Engineer: The target is a DUF1090 domain-containing protein from Enterobacteriaceae. Its site is mostly helical and rich in lysine and arginine.

Target sequence: MKLSTTILTSMLILSPLEIVYAEKITTGCEAKRQNIERQLDYAQTYGNTHRVAGLQTALSKNSAYCTDAGLRAKQESDVRKKERKIEKRRQELAEARANGREDKIRNKERKLKKAQDELAEAKSIVNQ

Starting binder: VSIRDILDDDDDDDVERKLSRFAAANPDAYEYARGVSDDGYDDDFYDALDDLLDESGGSDALRRFFA

A model of the two together, with the target as the first chain:
């Protein structure tokens, strides 16, 4: 009986560790669901009723339509959108340089940098 | 014309400025759409705004904030 009690106690200790470990392995749609639920708890606490309604809609859509394959396809599509934006910004910068207007050149350089940062962020999400 | 199309050429700073103006005038719609969104101002956010303003008949008011 002591051996059985010890095993049960050890399994109870491992159960909290396994719950924490499983939570750390959450991916894709489950991670998204957990993030929505955290935001929902916060919005409910501060009485932001319209944010709550939007988050409930997001949670329902996640439960009904989210698949890890679909989420990854969306993330990869977002990368391609950011790559096209960078090409557009490069073309705009080249035009500004050909016109020789220093203020336009500086503005287009800033816009290109922002688009590059957005792409890097989108790629970071895809590579997780 | 969708909000996404109007804002297509703006950088993030211009988008944030226009969305701040919208949020000040339409806080309930903004907060709802922010709740629907998965990450920042994604397609779900803009779709939610488009739907809300189409339901209200407020497409002209929408254009003023994003034009």
């Amino acid at each position: 009986m002591k051996l059985s009690t010890t095993i049960l106690t050890s399994m109870l200790i491992l159960s909290p560790l396994e719950i924490v470990y499983a939570e750390k392995i959450t991916t894709g749609c489950e991670a998204k669901r957990q993030n929505i639920e955290r935001q929902l708890d916060y919005a409910q606490t501060y009485g932001n009723t319209h944010r709550v309604a939007g988050l409930q809609t997001a949670l329902s859509k996640n439960s009904a339509y989210c698949t890890d394959a679909g989420l990854r396809a969306k993330q990869e599509s977002d990368v391609r959108k950011k790559e096209r934006k960078i090409e557009k910004r490069r073309q705009e910068l080249a035009e500004a340089r050909a016109n020789g207007r220093e203020d336009k050149i500086r503005n287009k350089e800033r816009k290109l940098k922002k688009a590059q940062d957005e792409l890097a962020e989108a790629k970071s999400i895809v590579n997780q | 014309v969708s909000i996404r199309d109007i804002l297509d050429d703006d950088d993030d700073d211009d988008v944030e400025r226009k969305l701040s103006r919208f949020a000040a005038a339409n806080p309930d719609a903004y907060e709802y759409a922010r709740g629907v969104s998965d990450d920042g101002y994604d397609d779900d956010f803009y779709d939610a705004l488009d739907d809300l303003l189409d339901e209200s008949g407020g497409s002209d008011a929408l254009r003023r904030f994003f034009a």

Analyst: Every structure and binding outcome here comes from computation rather than experiment. Initially, binder Asp8 and Asp9 form salt bridges with target Lys88, and Asp9 also pairs with target Arg89. The binder's third helix lies against target His50, Arg51 and Gly54, while binder Asp38 pairs with target Lys32.

Engineer: The first round makes the binder replacements D9Y, D12E, D13G and D28G. What happens?

Analyst: Predicted affinity is much lower, and no reliable pose emerges. Tyrosine cannot reproduce binder Asp9's salt bridges, and glycine lacks the side chain that binder Asp28 uses to hydrogen-bond to target His50. Either loss could matter.

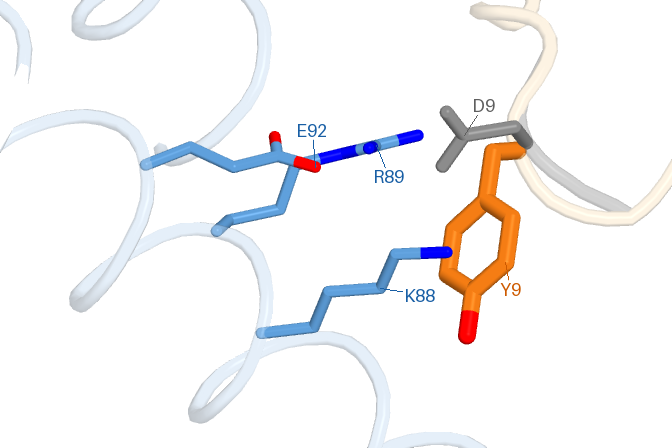
D9Y overlaid on the earlier pose near target Lys88, Arg89 and Glu92, with the old side chain gray, the new one orange and target residues blue. Throughout, dashed lines are the polar contacts of just the one model drawn; the description keeps to bonds found in a majority of the models.

Engineer: What about D11R, Y32W and D38Y?

Analyst: They give lower predicted affinity. In a shifted pose, binder Trp32 covers target His50, Ala53 and Gly54, while binder Tyr38 trades a salt bridge for hydrogen bonds and packing. However, binder Arg11 sits near target Arg110, and that repulsion may outweigh the added contact.

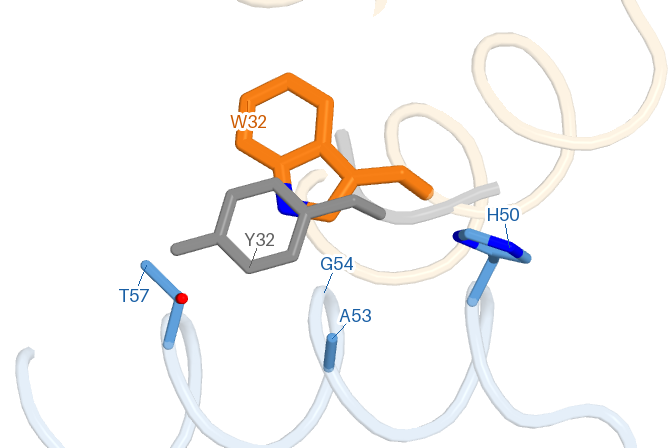
Y32W beside target His50, Ala53, Gly54 and Thr57.

Engineer: How do D8E, D12R, D13N and V36N fare?

Analyst: Predicted affinity is far lower, with no dependable placement. Glutamate keeps binder Asp8's charge but lengthens its reach toward target Lys88. The other positions have little contact beforehand, so the cause is unclear, though losing negative charge may contribute.

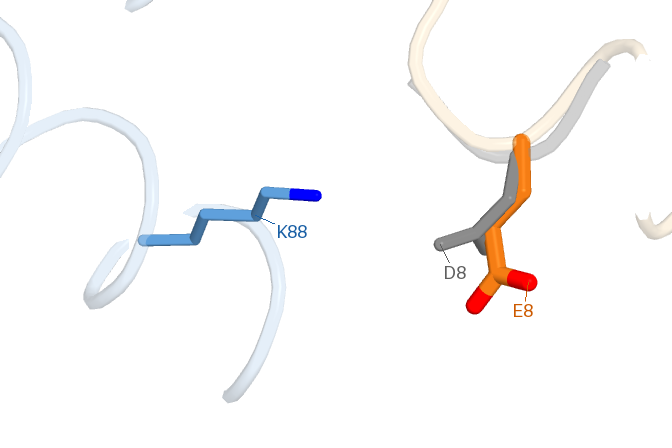
D8E superimposed on the earlier pose beside target Lys88.

Engineer: And D11T, D12M and E31K?

Analyst: The result is much lower predicted affinity and an uncertain pose. Binder Glu31 normally rests against target His50 and forms a salt bridge with target Arg51. Lysine would plausibly turn that attraction into repulsion.

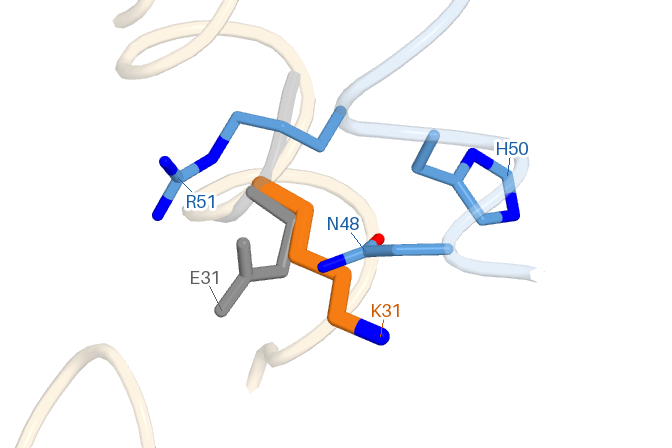
E31K laid over the earlier pose near target Asn48, His50 and Arg51.

Engineer: What comes of D10L, R34L and A48T?

Analyst: Predicted affinity is far lower. Binder Leu34 removes a positive charge beside target Arg51 and nestles against target Arg51, Gly54 and Leu55, but the binder adopts a different pose. Neither other position makes lasting contact, so the local contacts don't explain the loss.

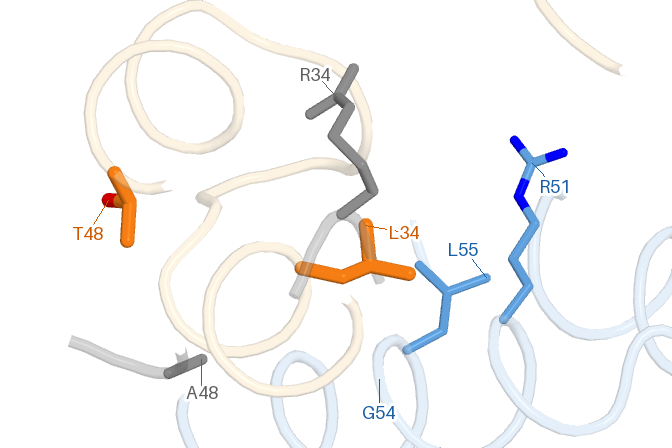
R34L and A48T, shown with target Arg51, Gly54 and Leu55.

Engineer: Suppose the replacements are D10Y, D38A and D42S.

Analyst: Predicted affinity is about the same, so the starting design remains the baseline. Binder Ala38 gives up the salt bridge to target Lys32 and gains a backbone hydrogen bond to target Gln39. The pose shifts, and binder Asp9 loses both its pairing with target Lys88 and its unfavorable proximity to target Glu92. These effects may cancel.

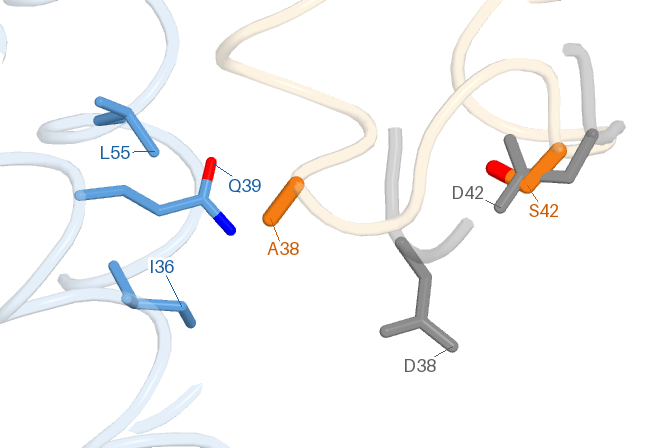
D38A and D42S with target Ile36, Gln39 and Leu55, the old binder overlaid on the new pose.

Engineer: What do D13L, E31A, G35E and D43G do?

Analyst: They leave predicted affinity much lower, without a trustworthy pose. Alanine removes binder Glu31's attraction to target Arg51. Binder Gly35 grazes target Leu55 and Ala58, so glutamate there may also crowd the target helix.

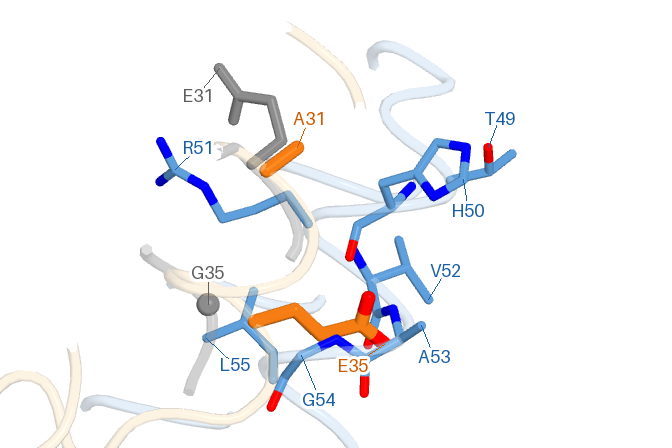
G35E and E31A overlaid on the earlier pose along target Thr49 through Leu55.

Engineer: How about E31K with D42E and D43E?

Analyst: Again predicted affinity is far lower, and the pose is unresolved. The two aspartate replacements preserve charge at positions without stable contacts, making the charge reversal opposite target Arg51 the likeliest cause.

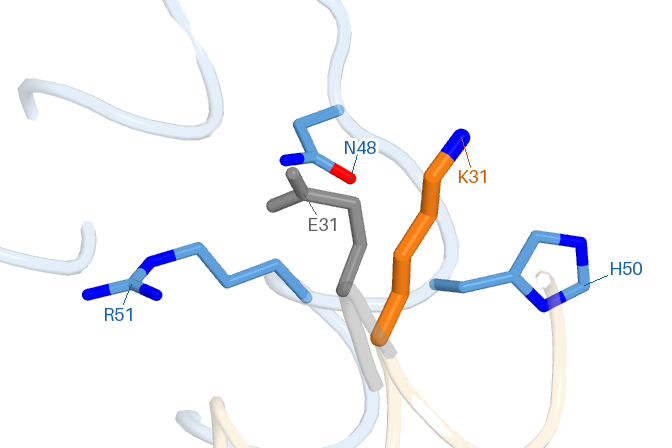
E31K with target Asn48, His50 and Arg51.

Engineer: What follows from R34L, D38A and Y41V?

Analyst: Predicted affinity is higher, and all three enter the baseline. Binder Leu34 lies against target Arg51, replacing a like charge, and binder Ala38 makes a backbone hydrogen bond to target Gln39. As the pose shifts, the backbones of binder Val36 and target Gly54 hydrogen-bond, and binder Asp39 pairs with target Lys32. Relieved repulsion may help, but R34L and D38A each appear earlier without a gain, so the combination seems to matter.

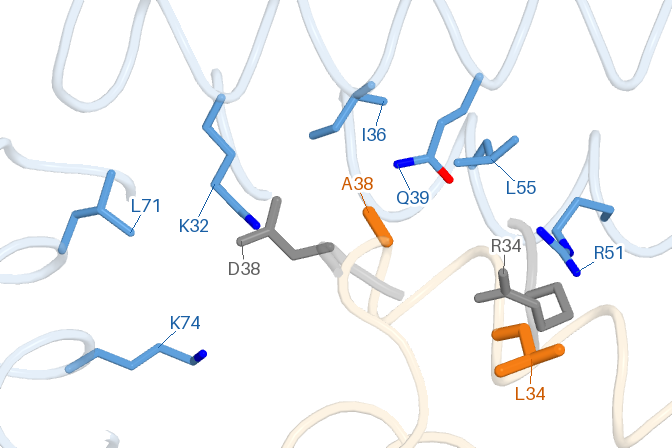
D38A and R34L with target residues including Lys32, Gln39 and Arg51.

Engineer: On that baseline, what about D28T, E31M, D39N and D43E?

Analyst: Much lower predicted affinity results. Binder Thr28 still touches target His50 but loses the hydrogen bond. Binder Met31 forfeits the bonds to target Asn48 and Arg51, binder Asn39 loses target Lys32, and binder Leu34 no longer rests on Arg51. The remaining contact apparently cannot replace that polar network.

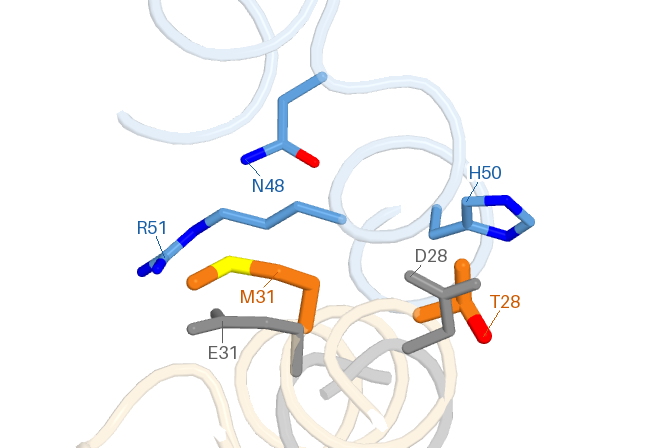
E31M and D28T near target Asn48, His50 and Arg51.

Engineer: And E16L, D39G, Y46F and E55R?

Analyst: This round has higher predicted affinity and becomes the baseline. Binder Gly39 surrenders the salt bridge to target Lys32, and the other three make no persistent contact. Elsewhere, backbone hydrogen bonds appear from binder Asp8 and Asp10 to target Lys85, and from binder Asp9 to target Arg89. The benefit may be indirect, and no single replacement can take credit.

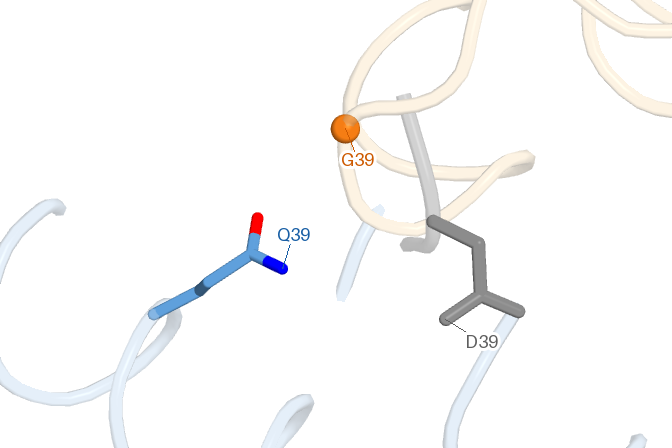
D39G near target Gln39, with the old binder superimposed on the new pose.

Engineer: Where do D9Y and Y32H lead?

Analyst: To far lower predicted affinity. Binder His32 keeps the packing against target Ala53 and Gly54, but binder Tyr9 loses target Lys88 and Arg89. The pose shifts, and neighboring Asp8 and Asp10 lose their bonds too, suggesting that Asp9 anchors this acidic stretch.

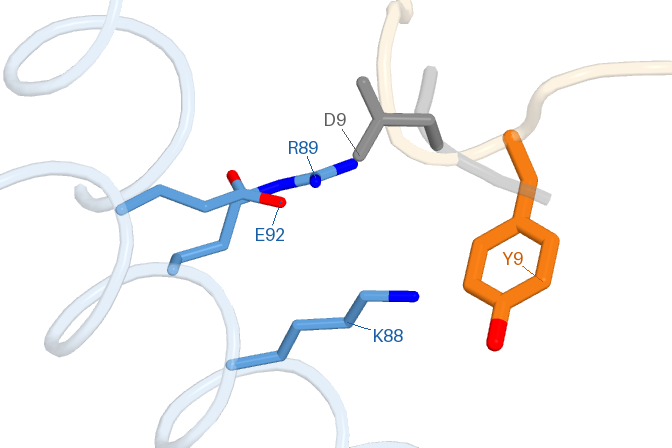
D9Y with target Lys88, Arg89 and Glu92.

Engineer: What is the effect of D28S, E31S, L34M and G39E?

Analyst: Predicted affinity ends up much lower. Binder Ser28 preserves the hydrogen bond to target His50, but the short, neutral Ser31 loses target Asn48 and Arg51, and binder Met34 only brushes Arg51. Salt bridges from binder Asp9 and Asp11 to target Arg89 also vanish, so the damage is probably shared.

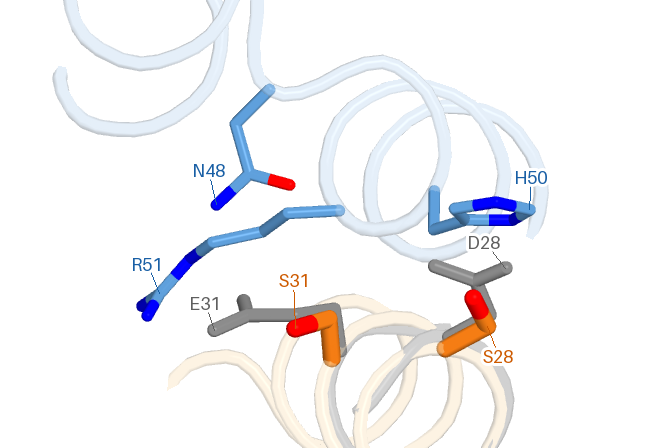
E31S and D28S beside target Asn48, His50 and Arg51.

Engineer: How does the round with L7A, V15L, L34R and A61E go?

Analyst: Its predicted affinity is lower. Binder Arg34 still touches target Arg51 but brings positive charges together again. That fits a preference for leucine in this pose, although the other replacements, which lack stable contacts, could act indirectly. Binder Asp12 also loses a salt bridge to target Lys82.

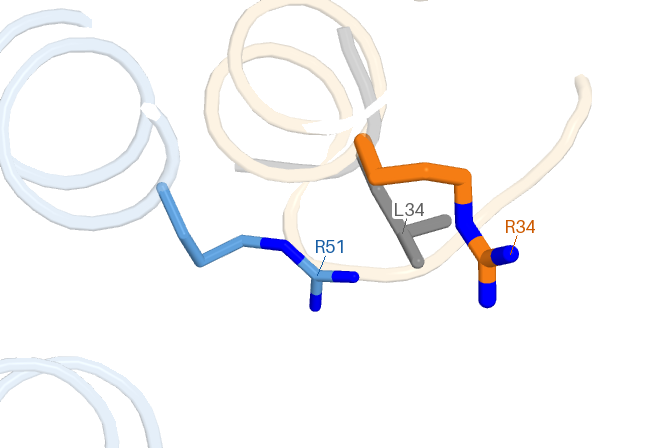
L34R next to target Arg51.

Engineer: What about D12R and G40T?

Analyst: Predicted affinity is higher, and both join the baseline. Binder Asp12 pairs with target Lys82 but sits near the like-charged target Glu118. Arginine gives up that pairing, keeps the packing and backbone hydrogen bond with Glu118, and forms a salt bridge with target Glu121. Binder Asp11 also gains one with target Lys114. Since binder Thr40 makes no lasting contact, Arg12 is the likelier contributor, though its presence in the third round suggests context matters.

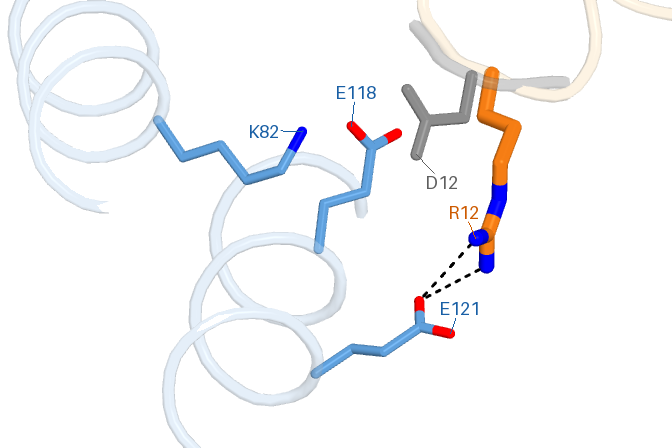
D12R among target Lys82, Glu118 and Glu121.

Engineer: What happens with D11K, Y32E and V36I?

Analyst: Predicted affinity is far lower, and the binder has no convincing placement. Binder Lys11 would face target Lys114, binder Glu32 removes the ring covering target Ala53 and Gly54, and binder Ile36 adds bulk where the backbones meet. Any could contribute.

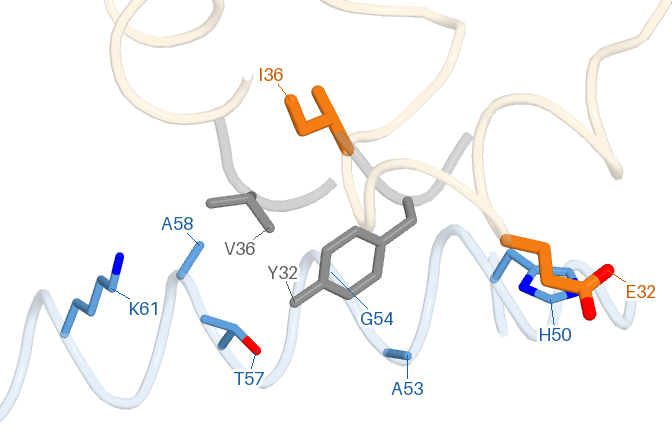
V36I and Y32E overlaid on the earlier pose near target Ala53, Gly54 and Thr57.

Engineer: And R4Q, D8A, E31D and G35P?

Analyst: These give much lower predicted affinity, with no settled pose. Glutamine removes a like charge near target Lys81, but binder Asp31 may be too short to bridge target Asn48 and Arg51. Proline could also distort the binder's third helix.

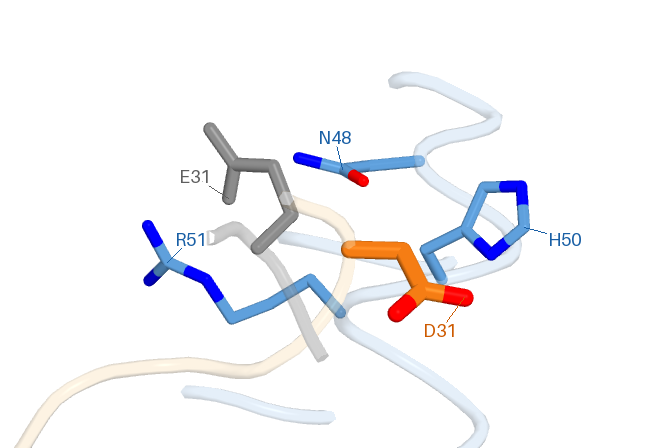
E31D placed on the earlier pose with target Asn48, His50 and Arg51.

Engineer: How do D28N, Y32F, D43M and D44P turn out?

Analyst: Predicted affinity is far lower, and the pose is unreliable. The first two replacements are fairly conservative. The others remove the charges pairing binder Asp43 with target Lys81 and binder Asp44 with target Lys74, and proline may disturb the binder's fourth helix.

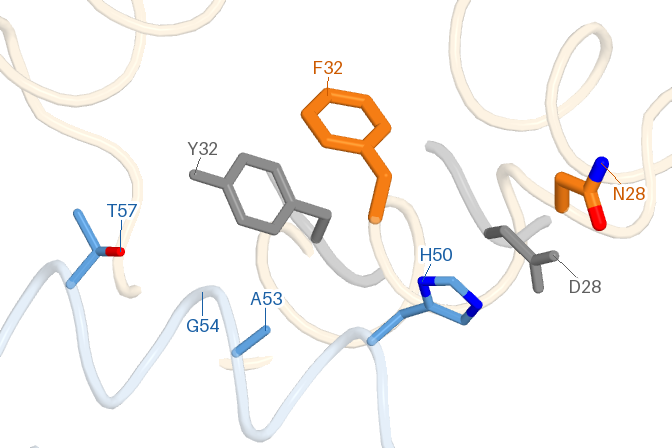
Y32F and D28N superimposed on the earlier pose near target His50, Ala53, Gly54 and Thr57.

Engineer: Which design is best overall?

Analyst: The one carrying D12R, E16L, R34L, D38A, D39G, G40T, Y41V, Y46F and E55R. Its predicted affinity is much higher than the starting binder's, and its interface is modelled with confidence.

Final binder: VSIRDILDDDDRDDVLRKLSRFAAANPDAYEYALGVSAGTVDDDFFDALDDLLDRSGGSDALRRFFA

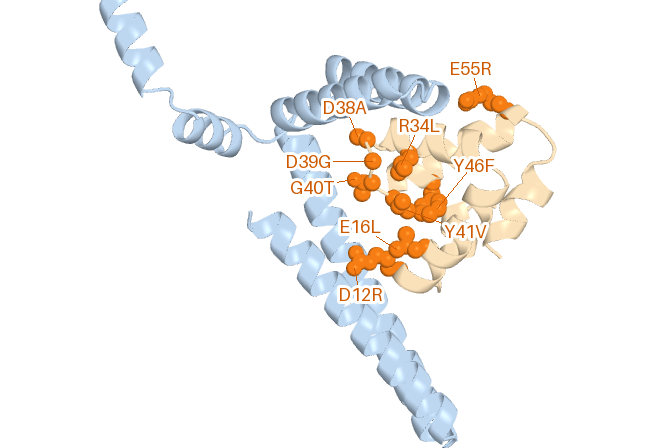
The final complex, with the target pale blue, the binder pale orange and side chains that differ from the start as orange spheres.

Engineer: So what does this target want from a binder?

Analyst: The predictions favor locally matched charges. That means binder Glu31 against target Arg51, binder Asp9 against target Lys88 and Arg89, binder Asp11 and Asp13 against target Lys114, and binder Asp43 and Asp44 against target Lys81 and Lys74. Where the target turns acidic, at Glu118 and Glu121, binder Arg12 fits.

Along the binder's third helix, they favor a hydrogen-bonding side chain at 28, an aromatic ring at 32, leucine at 34, and compact Gly35 and Val36 where the helices approach closely. Because replacements come in groups, these preferences are inferences. The predictions argue against neutralizing, shortening or reversing the charge of binder Glu31, stripping acids from the loop around binder Asp9, and putting proline into the contacting helices.